Q: The target is a DUF1636 family protein from Roseobacteraceae.

Its sequence is: MVTNLSEQTILICSRCCGASEARHLKAALTGHVPSGTKFRAVDCLAGCDFPPVIGLQGAGKASYLFGAISTPQEIAGFAEFSLQYADSKTGWTSSTERPVALQDKTLARLPALFIGR

The starting minibinder is: GPEEEEEEFINLILKYWRELRKKMGEFPLELSRAQARELYELFRAFMRASGKPPSEEDAREFVAFQYRIHVKLARIQLQ

A model of the two together, with the target as the first chain:
């Protein structure tokens, strides 16, 4: 049985790293994240001391915020995590399953904010 | 024991979240106990990474940070 993937959104803070770097980050992730994933450039995510800041949200799932995601390894790690997240019903993954590049980069993990629409 | 300490910090998270809701001018979302337990899991990870034993002040600072992010993310989802 194929699980219907809920919409998920990658948030890229353009204020802390600038629009050019945010566009580069989006370009680097495009094609490497689940089909149907939306990208939003946002003004500030409260992680300005740790640019670039990337968030991940999905209907009915935990939300994540990561900081200092800039190297190819870190970007690839986030893309891998976005695949894990899409496949997870709750958005919660074990720390040993998350990509190593993200282990010390989590700034926030929040419970599901809203029932998805 | 560990279970007692866990519940104590979950109660602190709920308390500090409620205090922030009262103080902020915006209309913040309520935090359920299940949601507070999820935040506690992240708090534990922060404390392991820091290498120091957790304090009530650590929990208060952690909640303040998560609360600010929560408000921003909720606004984004509503827009």
């Amino acid at each position: 049985m194929v699980t219907n993937l809920s919409e998920q959104t990658i948030l890229i803070c353009s204020r802390c790293c600038g629009a050019s770097e945010a566009r580069h980050l989006k370009a680097a992730l495009t094609g490497h994240v689940p089909s149907g994933t939306k990208f939003r450039a946002v003004d500030c995510l409260a992680g300005c001391d740790f640019p670039p800041v990337i968030g991940l949200q999905g209907a009915g799932k935990a939300s994540y915020l990561f900081g200092a995601i800039s190297t190819p390894q870190e970007i690839a790690g986030f893309a891998e995590f976005s695949l894990q997240y899409a496949d997870s019903k709750t958005g919660w993954t074990s720390s040993t399953e998350r990509p190593v590049a993200l282990q010390d980069k989590t700034l926030a993990r929040l419970p599901a904010l809203f029932i998805g629409r | 024991g560990p279970e007692e300490e866990e519940e104590e910090f979950i109660n602190l998270i709920l308390k500090y979240w409620r205090e922030l809701r009262k103080k902020m001018g915006e209309f913040p979302l309520e935090l359920s106990r299940a949601q507070a337990r999820e935040l506690y899991e992240l708090f534990r990870a922060f404390m392991r990474a820091s290498g120091k034993p957790p304090s009530e002040e650590d929990a208060r600072e952690f909640v303040a940070f998560q609360y600010r992010i929560h408000v921003k993310l909720a606004r984004i989802q509503l827009q």

All structures and effects on binding discussed here are computed predictions, not measurements.

Trial 1 mutates the binder's third helix with Q66M/I69A/K72R. Q66 hydrogen-bonds to the backbone of target L107 and touches A108, I69 rests against target L65, A108 and L110, and K72 lies along target C44 and L45. What happens?

A: Predicted affinity is lower, so the starting design remains the current lead. The variant cannot be placed reliably, leaving its contacts unknown. Methionine cannot replace glutamine's hydrogen bond and alanine covers less hydrophobic surface than isoleucine, but no single mutation can be blamed.

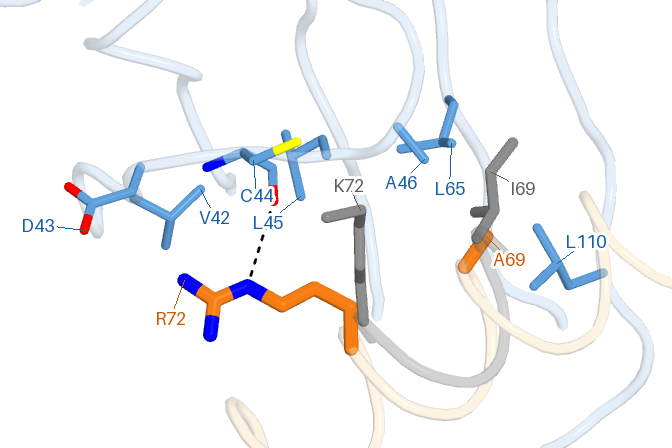
I69A and K72R near target C44, L45, L65 and L110, with old side chains in gray, new ones in orange and target residues in blue. Throughout, dashed lines are the polar contacts of just the one model drawn; a bond that most other predictions lack is treated as absent in the text.

Q: Trial 2 is L78Y, near the binder's C-terminus, where leucine touches target F114. How does tyrosine fare?

A: It is predicted to be tolerated, with no gain, and is not kept. Y78 meets the same F114, so either side chain seems able to supply this contact.

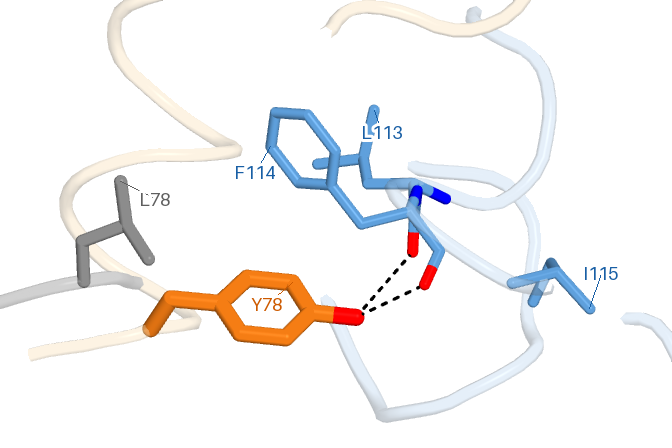
L78Y beside target L113, F114 and I115.

Q: In trial 3, L39S changes a second-helix leucine that only grazes target R109. What is the effect?

A: Predicted affinity is about the same, and the lead stands. S39 has no lasting contact with the target, and binder L78 slips off target F114. The leucine probably contributes little to the interface.

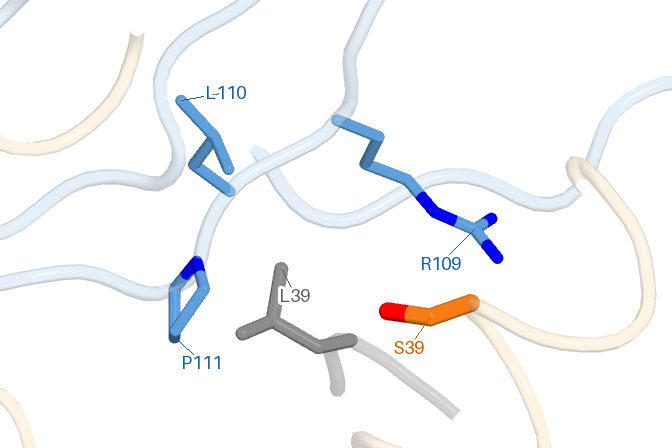
L39S near target R109, L110 and P111.

Q: Trial 4 makes the neighboring mutation, E38Y. The glutamate lies against target R109 and forms a salt bridge with it. What follows?

A: This is expected to reduce affinity and is dropped. No dependable binding arrangement emerges. Tyrosine lacks the negative charge that pairs with arginine, which may account for the loss.

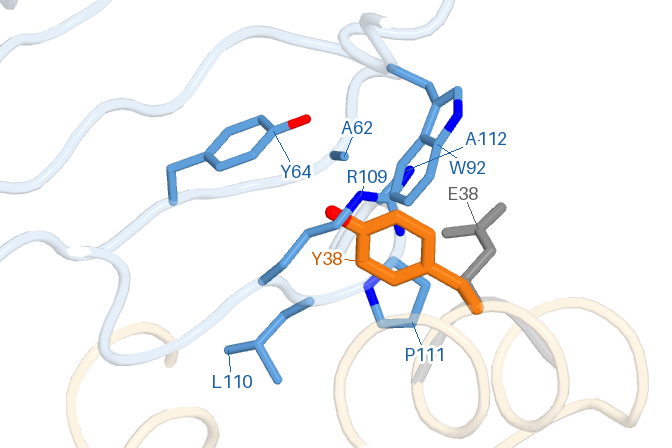
E38Y, laid onto the earlier design's pose, near target W92, R109 and P111.

Q: Trial 5 is Q77F, in the third helix. The glutamine touches target Q57, L113 and F114. What does an aromatic ring do there?

A: Predicted affinity is essentially unchanged, so Q77 stays. F77 retains those neighbors and also reaches target G58 and A59. Touching more of the target does not necessarily improve the prediction.

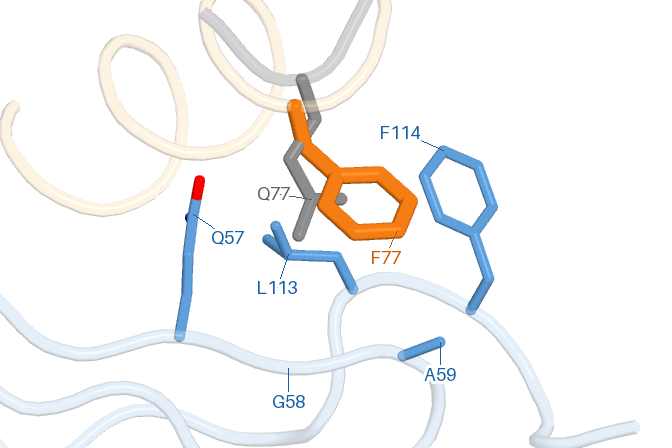
Q77F among target Q57, G58, A59, L113 and F114.

Q: Trial 6 tests E41Y, at a second-helix position with no consistent target contact. Does it matter?

A: The mutation is predicted to be neutral and is left behind. Y41 does not engage the target either, which probably explains why losing this glutamate's charge has so little effect.

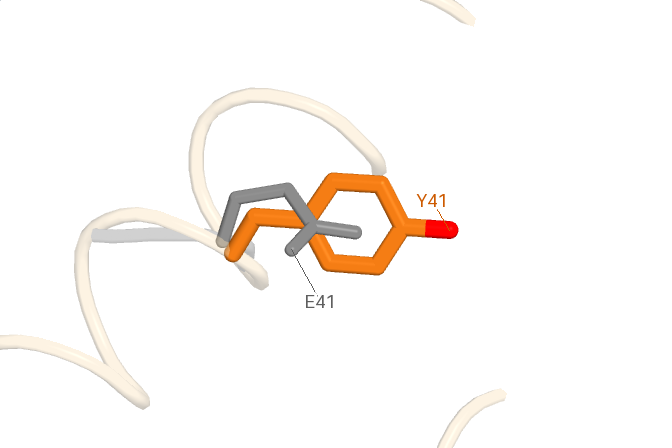
E41Y, with the old binder laid onto the new pose and no target residue close enough to draw.

Q: Trial 7 is H70Y. This third-helix histidine sits against target L110 and L113. What is the result?

A: The variant is a better predicted binder and becomes the current lead. Y70 touches the same leucines, while binder W17 now reaches target L110 and binder L29 meets target P111. The larger ring plausibly fits this hydrophobic patch better and helps nearby residues settle against it.

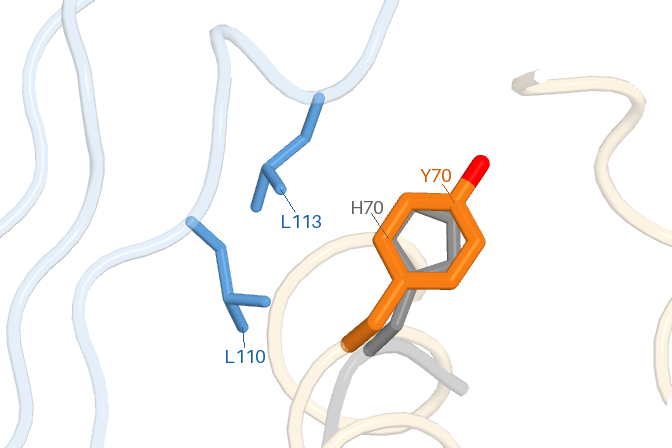
H70Y against target L110 and L113.

Q: Trial 8 introduces E30P in the loop between the binder's first and second helices. The glutamate has no stable contact with the target. How does it turn out?

A: Predicted affinity is lower, and the H70Y design remains the lead. P30 makes no stable contact either. Binder Y70 gains a hydrogen bond to the backbone of target L113, but the new W17 and L29 contacts disappear. Proline restricts the backbone, so it may shift the loop unfavorably in this sequence.

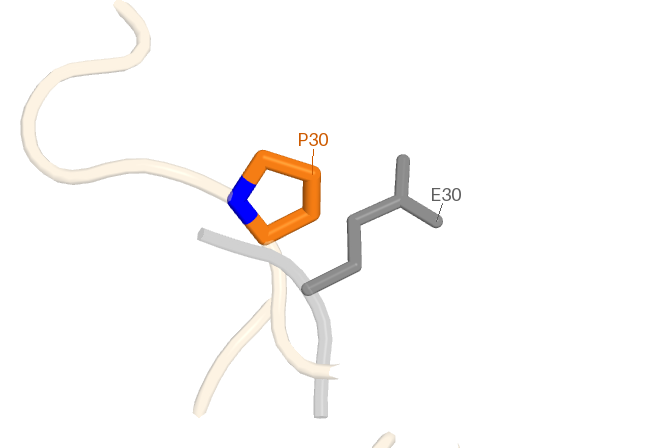
E30P, with no target residue near enough to be shown.

Q: Trial 9 combines L29W/I69W/Y70L. In the lead, L29 touches target P111, I69 contacts target L65, A108 and L110, and Y70 covers target L110 and L113. What is predicted?

A: The combination is predicted to be severely damaging and is discarded. Its position on the target is too uncertain to assign contacts. The tryptophans may crowd the interface, or leucine may be a poor substitute for the ring at 70, but these effects cannot be separated.

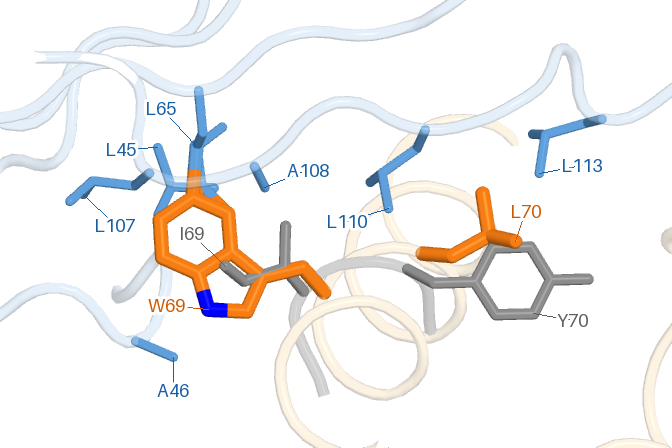
I69W and Y70L near target L65, A108, L110 and L113.

Q: Trial 10 is L29A/E30P/L39Q. Loop residue L29 rests on target P111, E30 has no regular partner, and L39 just brushes target R109. How does this set do?

A: It is expected to enhance affinity, and all three mutations join H70Y in the current lead. A29 touches target P111 and F114, while P30 has no persistent contact. Q39 lies against target W92 and hydrogen-bonds to both the backbone and side chain of target R109.

Elsewhere, binder W17 reaches target P111, binder Q35 moves from P111 to W92, and binder Q66 adds a hydrogen bond to the R109 backbone. Binder E38 loses some packing against R109.

Glutamine offers hydrogen-bonding groups that leucine lacks and reach that serine lacks, so it may help, though no trial isolates it. E30P alone lowers predicted affinity, so here its cost is either outweighed or altered by the other mutations.

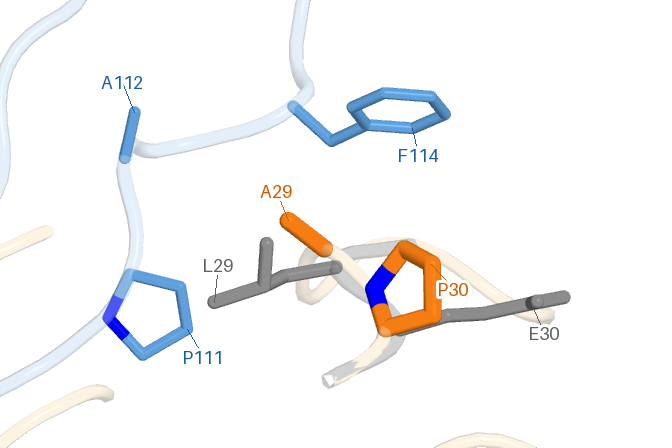
L29A and E30P near target P111, A112 and F114, with the old binder laid onto the new pose.

Q: Trial 11 removes a side chain with L78G. In the current lead, this leucine touches target L113. What changes?

A: Predicted affinity hardly moves, and the lead keeps L78. G78 has no sustained target contact, and binder F65 loses touch with target A46. With both tyrosine and glycine tolerated, this position appears to matter little.

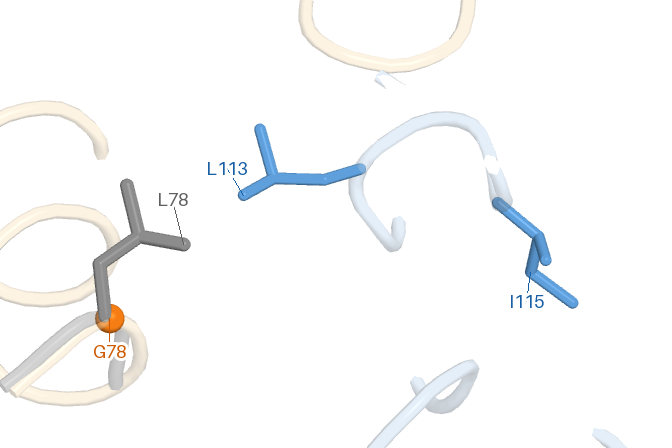
L78G near target L113 and I115.

Q: Trial 12 is P28Y, at a loop proline that does not steadily touch the target. What does that do?

A: Predicted affinity is much higher, and this becomes the current lead. Y28 lies against target L113. Binder F27 gains a backbone-to-backbone hydrogen bond with target F114, and binder Y70 now touches target P111 and hydrogen-bonds to its backbone. The ring adds hydrophobic contact, and removing proline may also free the loop to align with the target's C-terminal stretch.

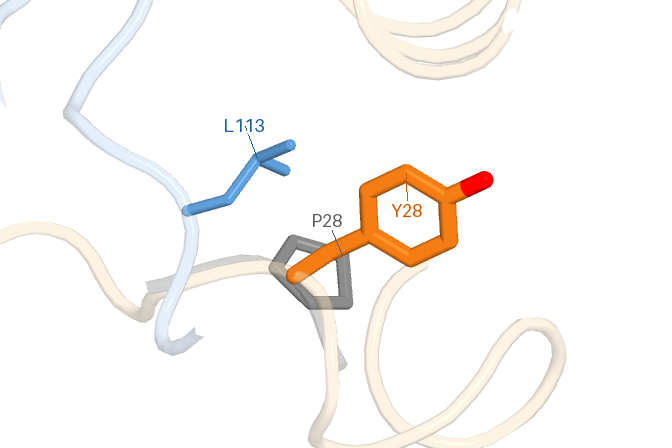
P28Y next to target L113.

Q: Trial 13, Y70H, restores the original histidine. The tyrosine now contacts target L110, P111 and L113, with that hydrogen bond to the P111 backbone. How does the reversal compare?

A: It is a far poorer predicted binder, so Y70 stays. H70 still touches both leucines but loses its interactions with P111. Binder F27 leaves target L113 and binder A29 leaves target P111, while new contacts from binder K72 to target C44 and binder Q77 to target L113 do not compensate. Together with trial 7, this suggests that tyrosine both fills the patch and supports the neighboring loop.

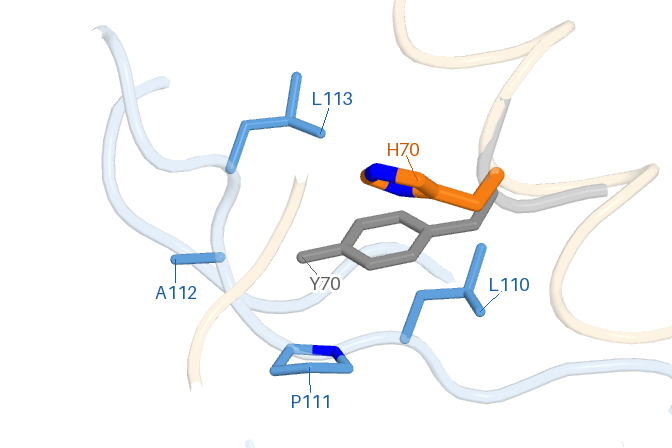
Y70H beside target L110, P111, A112 and L113.

Q: Trial 14 is E38G. The glutamate now touches and hydrogen-bonds to target W92, and holds target R109 through a salt bridge and a hydrogen bond from its own backbone. What is the outcome?

A: The mutation is predicted to be damaging and is not adopted. G38 keeps only the backbone hydrogen bond. Binder F27 loses its bond to target F114, and binder Y28 and Q39 separate from target L113 and W92, respectively. Binder W17 and L42 do gain contacts with target L110 and A108. Since tyrosine also lowers predicted affinity here, the charged side chain probably matters, and glycine may additionally loosen the helix.

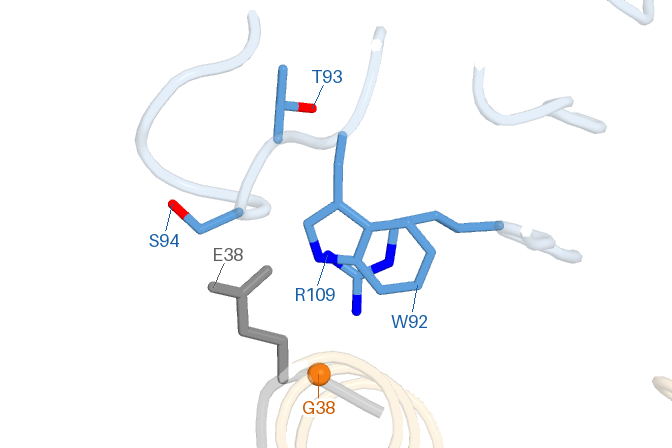
E38G near target W92, T93, S94 and R109.

Q: Trial 15 brings Y28L/Q66V/Q77N. Y28 touches target L113. Q66 contacts target A108 and hydrogen-bonds to the backbone of L107 and R109. Q77 lies against target Q57 and hydrogen-bonds to the G58 backbone. How do they fare together?

A: They are expected to reduce affinity sharply, leaving the lead unchanged. The prediction does not settle on a trustworthy complex. Valine cannot make Q66's side-chain hydrogen bonds, leucine lacks Y28's ring, and asparagine is shorter than Q77. Any of these could contribute.

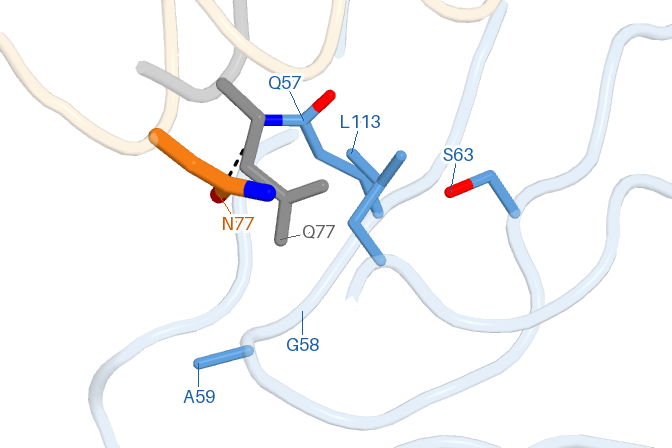
Q77N near target Q57, G58, A59 and L113.

Q: Trial 16 is F27L/Q35L/L73Q. Loop residue F27 touches target L113 and I115 and pairs its backbone with F114. Second-helix Q35 rests against target W92. Third-helix L73 contacts target Q57 and hydrogen-bonds to it through its own backbone. What comes of it?

A: Predicted affinity is much lower, and the mutations are not carried forward. L27 only skims target I115, without the backbone pairing. L35 touches target W92, R109, L110 and P111. Q73 keeps its backbone bond, touches target L11, and adds hydrogen bonds to target Q57, S63 and the Y64 backbone.

Binder E38, L42 and K72 gain packing against target R109, A108 and C44, respectively. However, E38 loses hydrogen bonds to target W92 and R109, and binder P30 loses its contact with target F114. Weakening the loop's hold or burying a polar group at 73 may outweigh the additions, but the cause is not isolated.

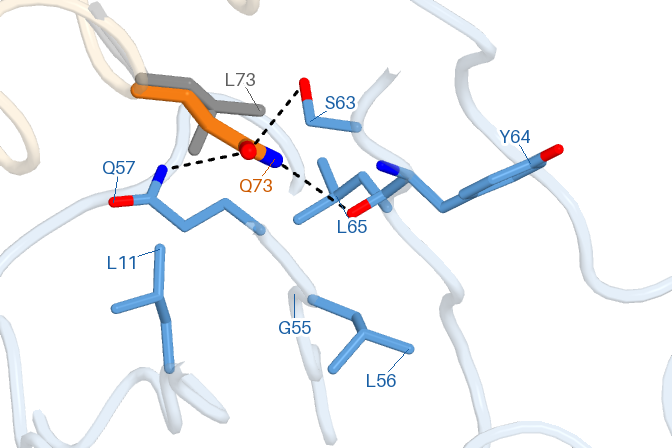
L73Q among target L11, Q57, S63 and Y64.

Q: Which design is best overall?

A: The lead from trial 12, carrying P28Y/L29A/E30P/L39Q/H70Y. Its predicted affinity is far higher than that of the starting design, and its interface is modelled with confidence.

Its sequence is: GPEEEEEEFINLILKYWRELRKKMGEFYAPLSRAQAREQYELFRAFMRASGKPPSEEDAREFVAFQYRIYVKLARIQLQ

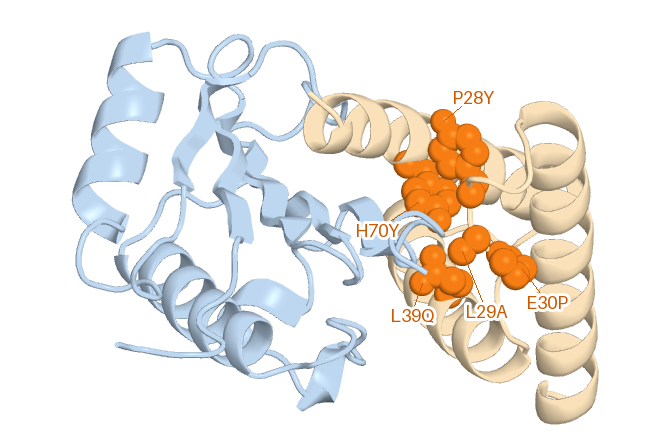
The whole final complex, with the target in pale blue, the binder in pale orange and side chains that differ from the start as orange spheres.

Q: What does this target want from a binder?

A: The predictions favor aromatic coverage of target L110 through I115. The clearest evidence is for tyrosine at binder positions 28 and 70, with Y70 also hydrogen-bonding to the target's P111 backbone. Binder F27 adds backbone pairing with target F114.

Around target W92 and R109, they favor a negatively charged glutamate at binder position 38. Binder Q39 and Q66 supply hydrogen bonds to the target backbone, while binder I69, L73 and I76 provide aliphatic contacts with the target's strands. These roles are less certain because the residues are changed only in combinations or not at all, apart from the neutral L39S.

Binder positions 41, 77 and 78 accept the single mutations tried without predicted gain. The predictions argue against histidine at 70, proline at 28, tyrosine or glycine at 38, and E30P on its own. They also discourage replacing several established contact residues at once, even when the replacements offer new contacts.